Side-chain swaps in a minibinder against a short-chain alcohol dehydrogenase

The target is a short-chain alcohol dehydrogenase, or possibly one domain of it: MKEGQSVGKSDGQVVLLTGAAQGIGRATAKALAARGFRVGLMDRHGDPLNELESELKTMTAVATAQVDVRDAASLKEAVASLEEQLGPTDILVACAGVGTTSNALDLDVEGFRQMLEVNVVGVAHSIAAVLPGMYARQSGHLVGISSVAGYRGMPWMPGYSASKAALTTYLEALRPALKRRGVTITTVYPGFVRTGMTLDTRFRRPVPMLEAEQAAAYLVRAIVRRPRDYTFPLGTAIGMDILRRLPCRLFDWVMDRAGPRALTSEF

The starting binder is: SDEEHREKESAKAVLGDYLASDMADAVTKFFMGVLGVEDPGEQPKFKAMLKKVVAAKTKDEAIQVLEDYAA

In silico complex, binder last:
Amino acid sequence: MKEGQSVGKSDGQVVLLTGAAQGIGRATAKALAARGFRVGLMDRHGDPLNELESELKTMTAVATAQVDVRDAASLKEAVASLEEQLGPTDILVACAGVGTTSNALDLDVEGFRQMLEVNVVGVAHSIAAVLPGMYARQSGHLVGISSVAGYRGMPWMPGYSASKAALTTYLEALRPALKRRGVTITTVYPGFVRTGMTLDTRFRRPVPMLEAEQAAAYLVRAIVRRPRDYTFPLGTAIGMDILRRLPCRLFDWVMDRAGPRALTSEF
Amino acid sequence: SDEEHREKESAKAVLGDYLASDMADAVTKFFMGVLGVEDPGEQPKFKAMLKKVVAAKTKDEAIQVLEDYAA
Repeated sequence: MKEGQSVGKSDGQVVLLTGAAQGIGRATAKALAARGFRVGLMDRHGDPLNELESELKTMTAVATAQVDVRDAASLKEAVASLEEQLGPTDILVACAGVGTTSNALDLDVEGFRQMLEVNVVGVAHSIAAVLPGMYARQSGHLVGISSVAGYRGMPWMPGYSASKAALTTYLEALRPALKRRGVTITTVYPGFVRTGMTLDTRFRRPVPMLEAEQAAAYLVRAIVRRPRDYTFPLGTAIGMDILRRLPCRLFDWVMDRAGPRALTSEF
Repeated sequence: SDEEHREKESAKAVLGDYLASDMADAVTKFFMGVLGVEDPGEQPKFKAMLKKVVAAKTKDEAIQVLEDYAA
């Protein structure tokens, strides 16, 4: 390790992001570029990705690949192409994710399947694509985007909550073995972010909402500092920690009340 | 289980600690949001209710405190 070039400085480090074309991923890509990280951008939506590339090329080295994280073979090829252009991957930020709401009167099982495929399996595909190079170098960092909504089952988003809980457990299980091979993992637990997703409209009045740029600022701190876990903002972190600890009967009571008034059962 | 019971009781201790700290208002506002209490003027009454939940000796007593507030 070069002591004059501390780990976490932006110059020269290559960050690959999935889900880069929209939401938190897009805002994070911009913030990383502004700090001089070399950025490899992946998303299934080509036009927004190309627009982002044009913007960020003025700040740093940028490369893009249009790819769906559900497609393991294409993702492996995308990573190889990005690394050829930018160099070996130092950091993977797995921002690709989808969220829909559901209610007990009309379960959306296909939507649940899609959330598992993108939010869990898609992250696994992304990790699998970068790990061989990281193992060969005995160096790398993985950032998985979970959610405070994964701490306990949220009645209006059972599939989303389940997918984020699954991701959290998956990353936890990987951590010891990867650390022995020089690869570290941060699991990030964002609070509620205003991104235009249908999940966000349910919270616009009673709970704090972050703008995507604010969320990106927190995420960049986590990317640089590489904590084991990182929950933001602080008020939400505290409240969700208390909520997750509630006895089951009290949790059920709270969630029953939360649905009809603040979080609406119309979904 | 005893471990599950002990973990759930620690929520009471953690909430109590935050209600006694400079984070009391932030915690109160968070749970007002969860329960759909939109009127900021309710914050002192809601905070007092949370303190009664922390003081409750049983889960049934805690639920009754919440029911009384919601009535």

Every structure and every change in binding here comes from computation, and none from a laboratory measurement.

1. Which better describes the E38Q candidate: a stronger binder than the starting design, or a weaker one? Neither; it is predicted to bind about equally well. Binder position 38 lies in a loop, where neither glutamate nor its neutral counterpart glutamine keeps a lasting contact with the target, so the charge seems to matter little. The starting design remains the incumbent, our best so far.

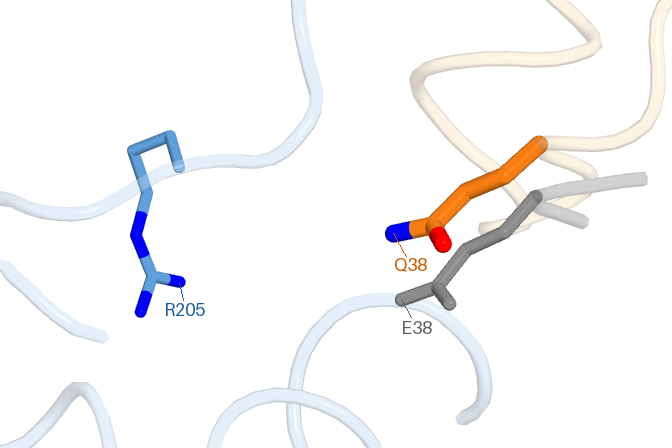
E38Q is shown with target R205, with the old side chain gray, the new one orange and the target residue blue. Dashes in these pictures mark polar contacts in a single prediction; some don't hold up in repeat predictions, and the text doesn't count them.

2. Consider V34L together with K59T. Do they raise, lower or preserve predicted binding? They raise it greatly. In the binder's helix 2, V34 only grazes the target, whereas the longer leucine settles against the nonpolar target residues L243, V254, M255 and A258. In helix 4, K59 rests on target P247, while T59 merely brushes P247, R249 and L250. Fuller packing could help, as could removing a positive charge near target R249, but this candidate cannot separate the two. Both swaps carry forward.

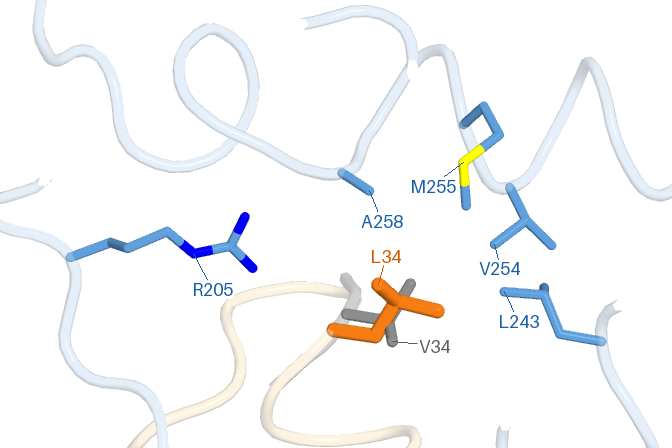
V34L is shown with target R205, L243, V254, M255 and A258.

3. Is the candidate with L15P and L66F predicted to be the better binder here? No, it is predicted to be far worse. In the binder's helix 4, F66 keeps the contact with target W253 and adds L250. In helix 1, however, P15 loses leucine's hold on target I242, and binder A11 comes away from target R245 and L246. Proline lacks the backbone hydrogen a helix needs, so distortion is the likely cause, although neither swap is tested alone. The incumbent stays.

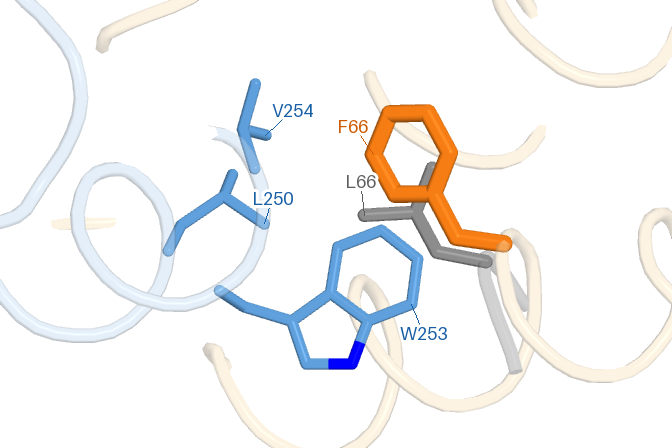
L66F is shown with target L250, W253 and V254.

4. Relative to the incumbent, would A70F be expected to raise or lower binding? Raise it, most likely. Near the end of the binder's helix 4, alanine makes no lasting contact, while phenylalanine reaches target W253 and R257. An aromatic ring suits both the flat face of a tryptophan and the long side chain of an arginine, which plausibly explains the gain. A70F joins the incumbent.

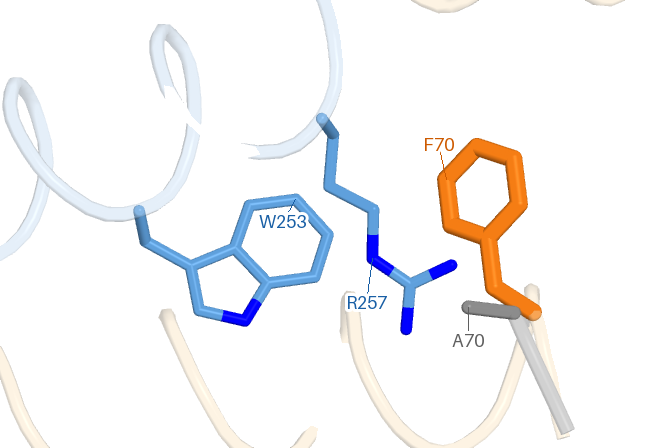
A70F is shown with target W253 and R257.

5. Do E9W and M23I make the binder–target association less stable? Yes, the modelled association weakens. In the binder's helix 1, E9 makes a backbone hydrogen bond to target R245, while W9 finds no regular partner. In helix 2, the flexible M23 spans target L234 and I238, but the shorter, branched isoleucine reaches only I238. Either loss could be responsible, and neither swap is kept.

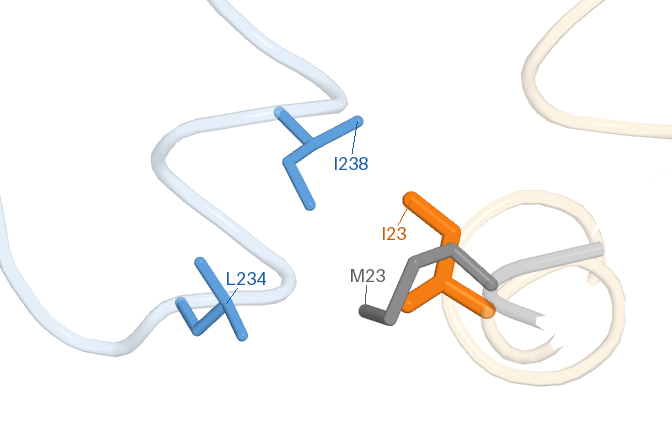
M23I is shown with target L234 and I238.

6. Which better describes the candidate with A11Q, E67F and F70S: stronger than the incumbent, or weaker? Much weaker, by prediction. No reliable arrangement of the complex emerges, so we can reason only from the old contacts. Binder A11 sits against target R245 and L246, where glutamine may be too large, while binder E67 and F70 both lie against target W253. Disturbing both patches at once may be costly. All three swaps are dropped.

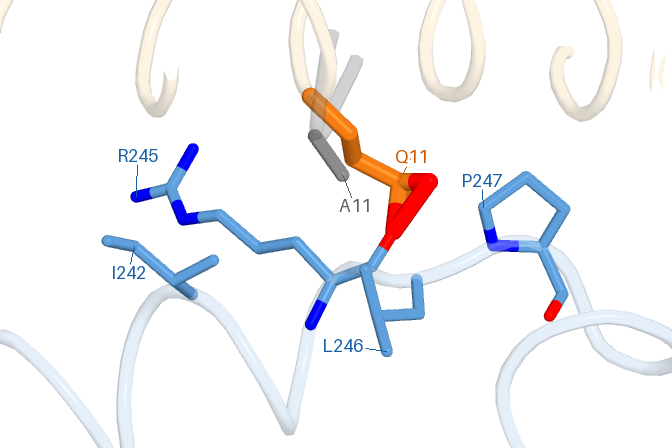
A11Q is shown with target I242, R245, L246 and P247.

7. Consider E67F alone. Does it raise, lower or preserve computed binding? It lowers it. In the binder's helix 4, E67 both leans on target W253 and hydrogen-bonds to it, whereas F67 hardly meets it. Perhaps a bulky ring fits this spot poorly and offers nothing for the contacts it displaces. The drop is smaller than with the previous candidate, suggesting that A11Q, F70S or both add harm there. The incumbent keeps E67.

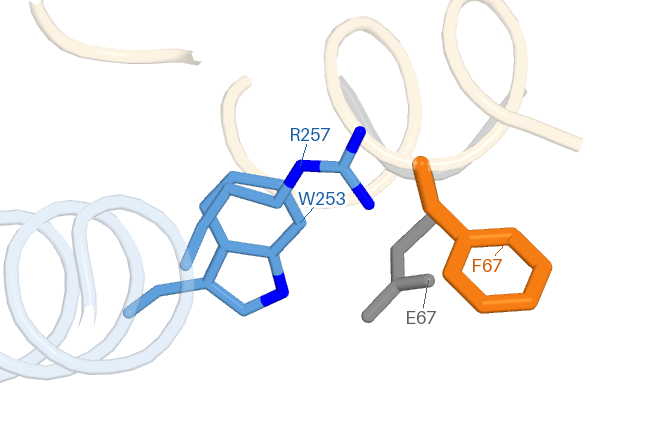
E67F is shown with target W253 and R257.

8. Is the L34V candidate predicted to be the better binder? No, it is predicted to be comparable. Back at binder position 34, valine gives up target L243 and M255 and only skims V254 and A258, so the contacts do not explain the tie. The result points toward K59T as the main source of the gain in candidate 2, though the binder has since acquired F70. L34 stays.

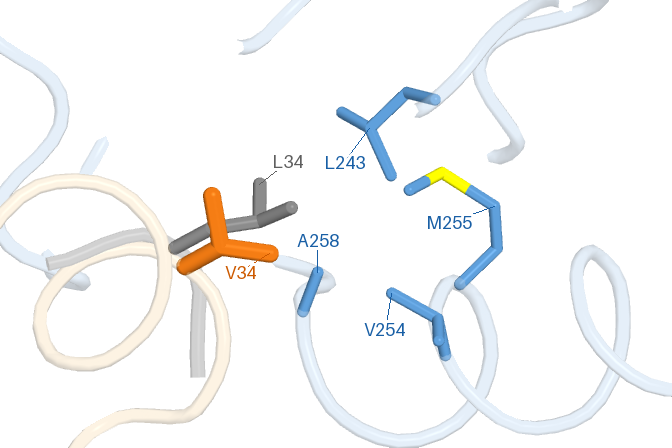
L34V is shown with target L243, V254, M255 and A258.

9. Would F30H be expected to raise or lower binding relative to the incumbent? Lower it, most likely. From the binder's helix 2, F30 covers target T236, G239 and M240, where glycine's lack of a side chain leaves room for a ring. The smaller, more polar histidine retains only G239 and is probably a poorer cover for this largely nonpolar surface. The incumbent keeps F30.

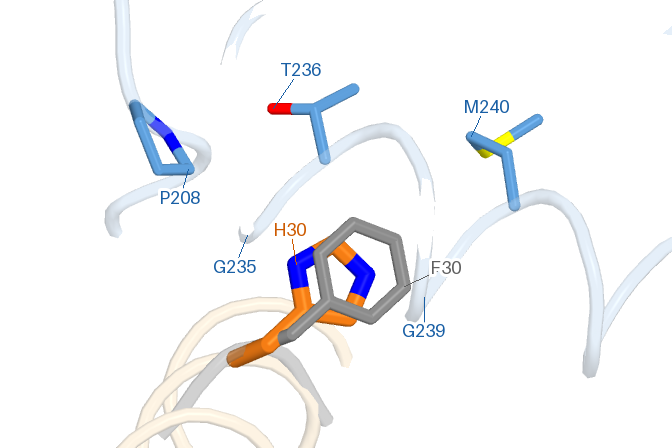
F30H is shown with target P208, G235, T236, G239 and M240.

10. Does K8L make the association less stable? No, it is predicted to become more stable. In the incumbent's helix 1, K8 has no persistent target contact, but leucine rests against target P247, whose ring suits a nonpolar partner. Binder E4 and E7 also come onto that proline, and E4 forms a salt bridge with target R249. The swap appears to seat the beginning of the helix more closely, and it carries forward.

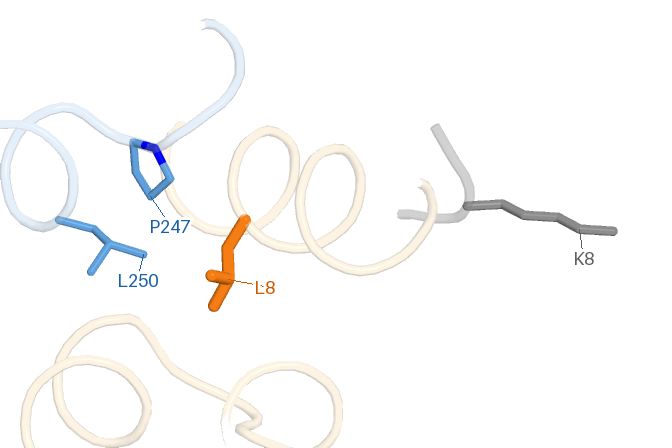
K8L is shown with target P247 and L250, with the old binder laid onto the new pose.

11. With L8I and L34F, do we have a stronger binder than the incumbent, or a weaker one? Neither; predicted binding is about equivalent. Binder I8 meets target P247 as leucine does. Binder F34 keeps leucine's partners and extends to W156 in a target loop, while binder F30 and F31 gain target L243. The added contacts bring no evident benefit, unless the two swaps offset each other. The incumbent is unchanged.

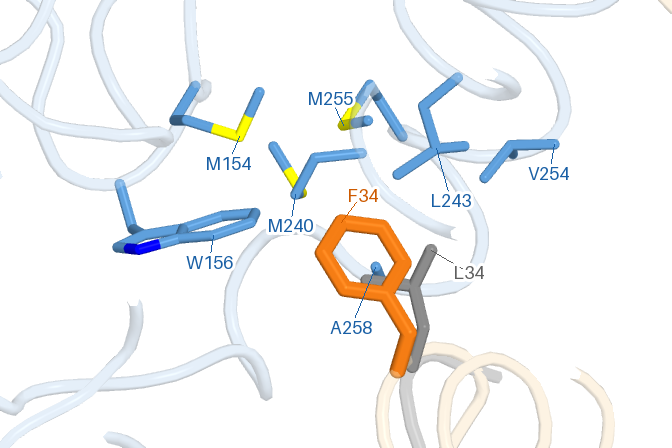
L34F is shown with target M154, W156, M240, L243, V254, M255 and A258.

12. Consider E67A with F70Y. Do they raise, lower or preserve modelled binding? They roughly preserve it. Binder A67 loses the hydrogen bond and most of the contact with target W253, while binder Y70 stays on W253 but leaves target R257. The hydrogen bond therefore looks dispensable here, which suggests that the trouble with E67F lies in the ring it introduces. Neither swap is adopted.

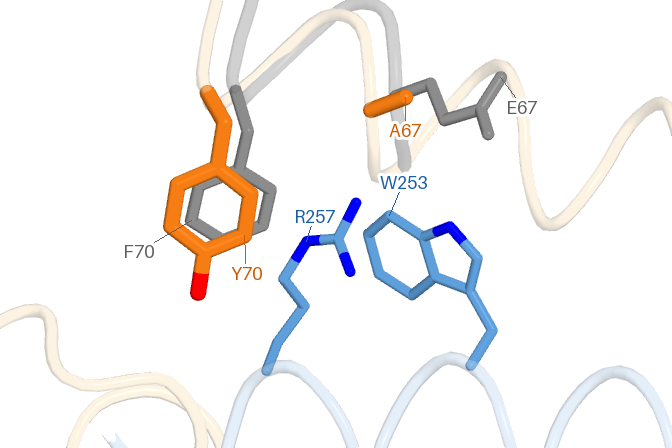
F70Y and E67A are shown with target W253 and R257.

13. Is the candidate with L8Y and T59E predicted to bind better? No, far worse. Binder Y8 still meets target P247, and binder E59 gains a salt bridge to target R249 and hydrogen bonds to the backbone of R249 and L250. Meanwhile, binder E4 loses target P247 and R249, and binder E7 loses P247. The new glutamate may compete for the arginine, or the larger tyrosine may dislodge helix 1, but the contacts do not settle it. Both swaps are dropped.

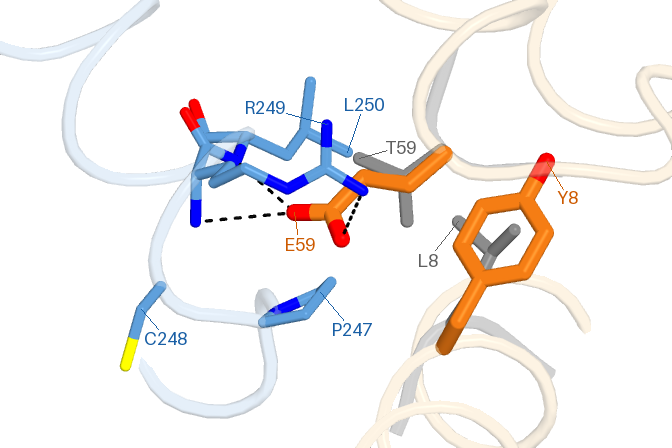
T59E and L8Y are shown with target P247, C248, R249 and L250.

14. Relative to the incumbent, would E7Q, Y18A and L34F be expected to raise or lower binding? Raise it, most likely. In the binder's helix 1, Q7 sheds a charge while staying on target P247, and A18 gives up most of tyrosine's contact with target I238. Binder F34 again reaches target W156. Since L34F also appears in the tie of candidate 11, the gain may depend on its companions, and no single swap earns the credit. All three carry forward.

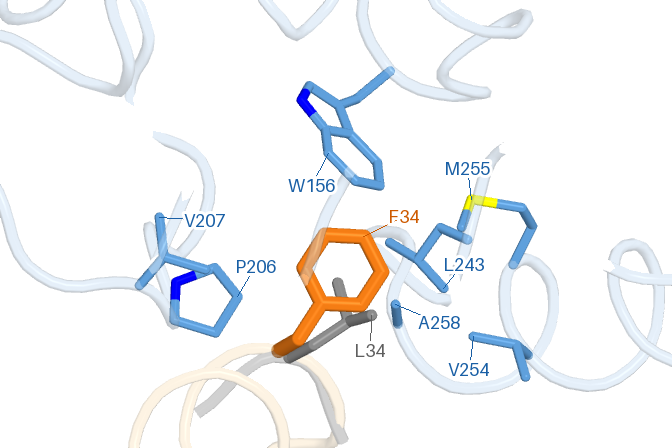
L34F is shown with target W156, P206, V207, L243, V254, M255 and A258.

15. Do E4W, Q7E and F70D make the association less stable? Yes, its computed stability falls. Binder W4 forfeits the salt bridge to target R249 and only brushes P247 and C248, while binder E7 stays on P247. Binder D70 forms salt bridges with target R257 and R261 but abandons W253. The new charge pairs apparently cannot repay the combined losses, and the incumbent stands.

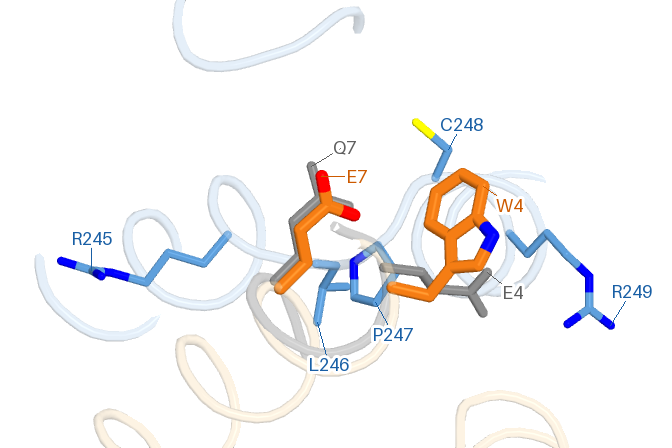
Q7E and E4W are shown with target R245, L246, P247, C248 and R249.

The best design overall is candidate 14, which carries E7Q, K8L, Y18A, V34F, K59T and A70F and is predicted to bind far better than the start: SDEEHRQLESAKAVLGDALASDMADAVTKFFMGFLGVEDPGEQPKFKAMLKKVVAAKTTDEAIQVLEDYFA

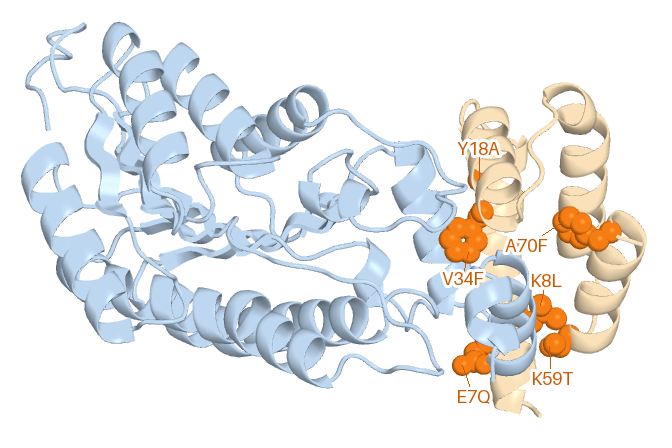
The whole final complex has the target in pale blue, the binder in pale orange and the side chains that differ from the start as orange spheres.

So what does this target want from a binder? The predictions favor broad nonpolar cover of its helical surface. On the binder's helix 1, that means leucine or perhaps isoleucine at position 8 against target P247, a small A11 against target R245 and L246, and V14 and L15 against target I242. On helix 2, they favor F30 over target G239, with binder F31 alongside. Binder position 34 accepts valine, leucine or phenylalanine.

On helix 4, the predictions favor an aromatic ring at binder position 70, joining I63 and L66 around target W253, and probably a small, neutral threonine at 59. Binder E4 and D60 supply negative charges for target R249.

They disfavor histidine at binder position 30 and phenylalanine at 67. On the less direct evidence of combined swaps, they also caution against proline within helix 1, a charge at 59 and losing the ring at 70, even where new salt bridges appear in exchange.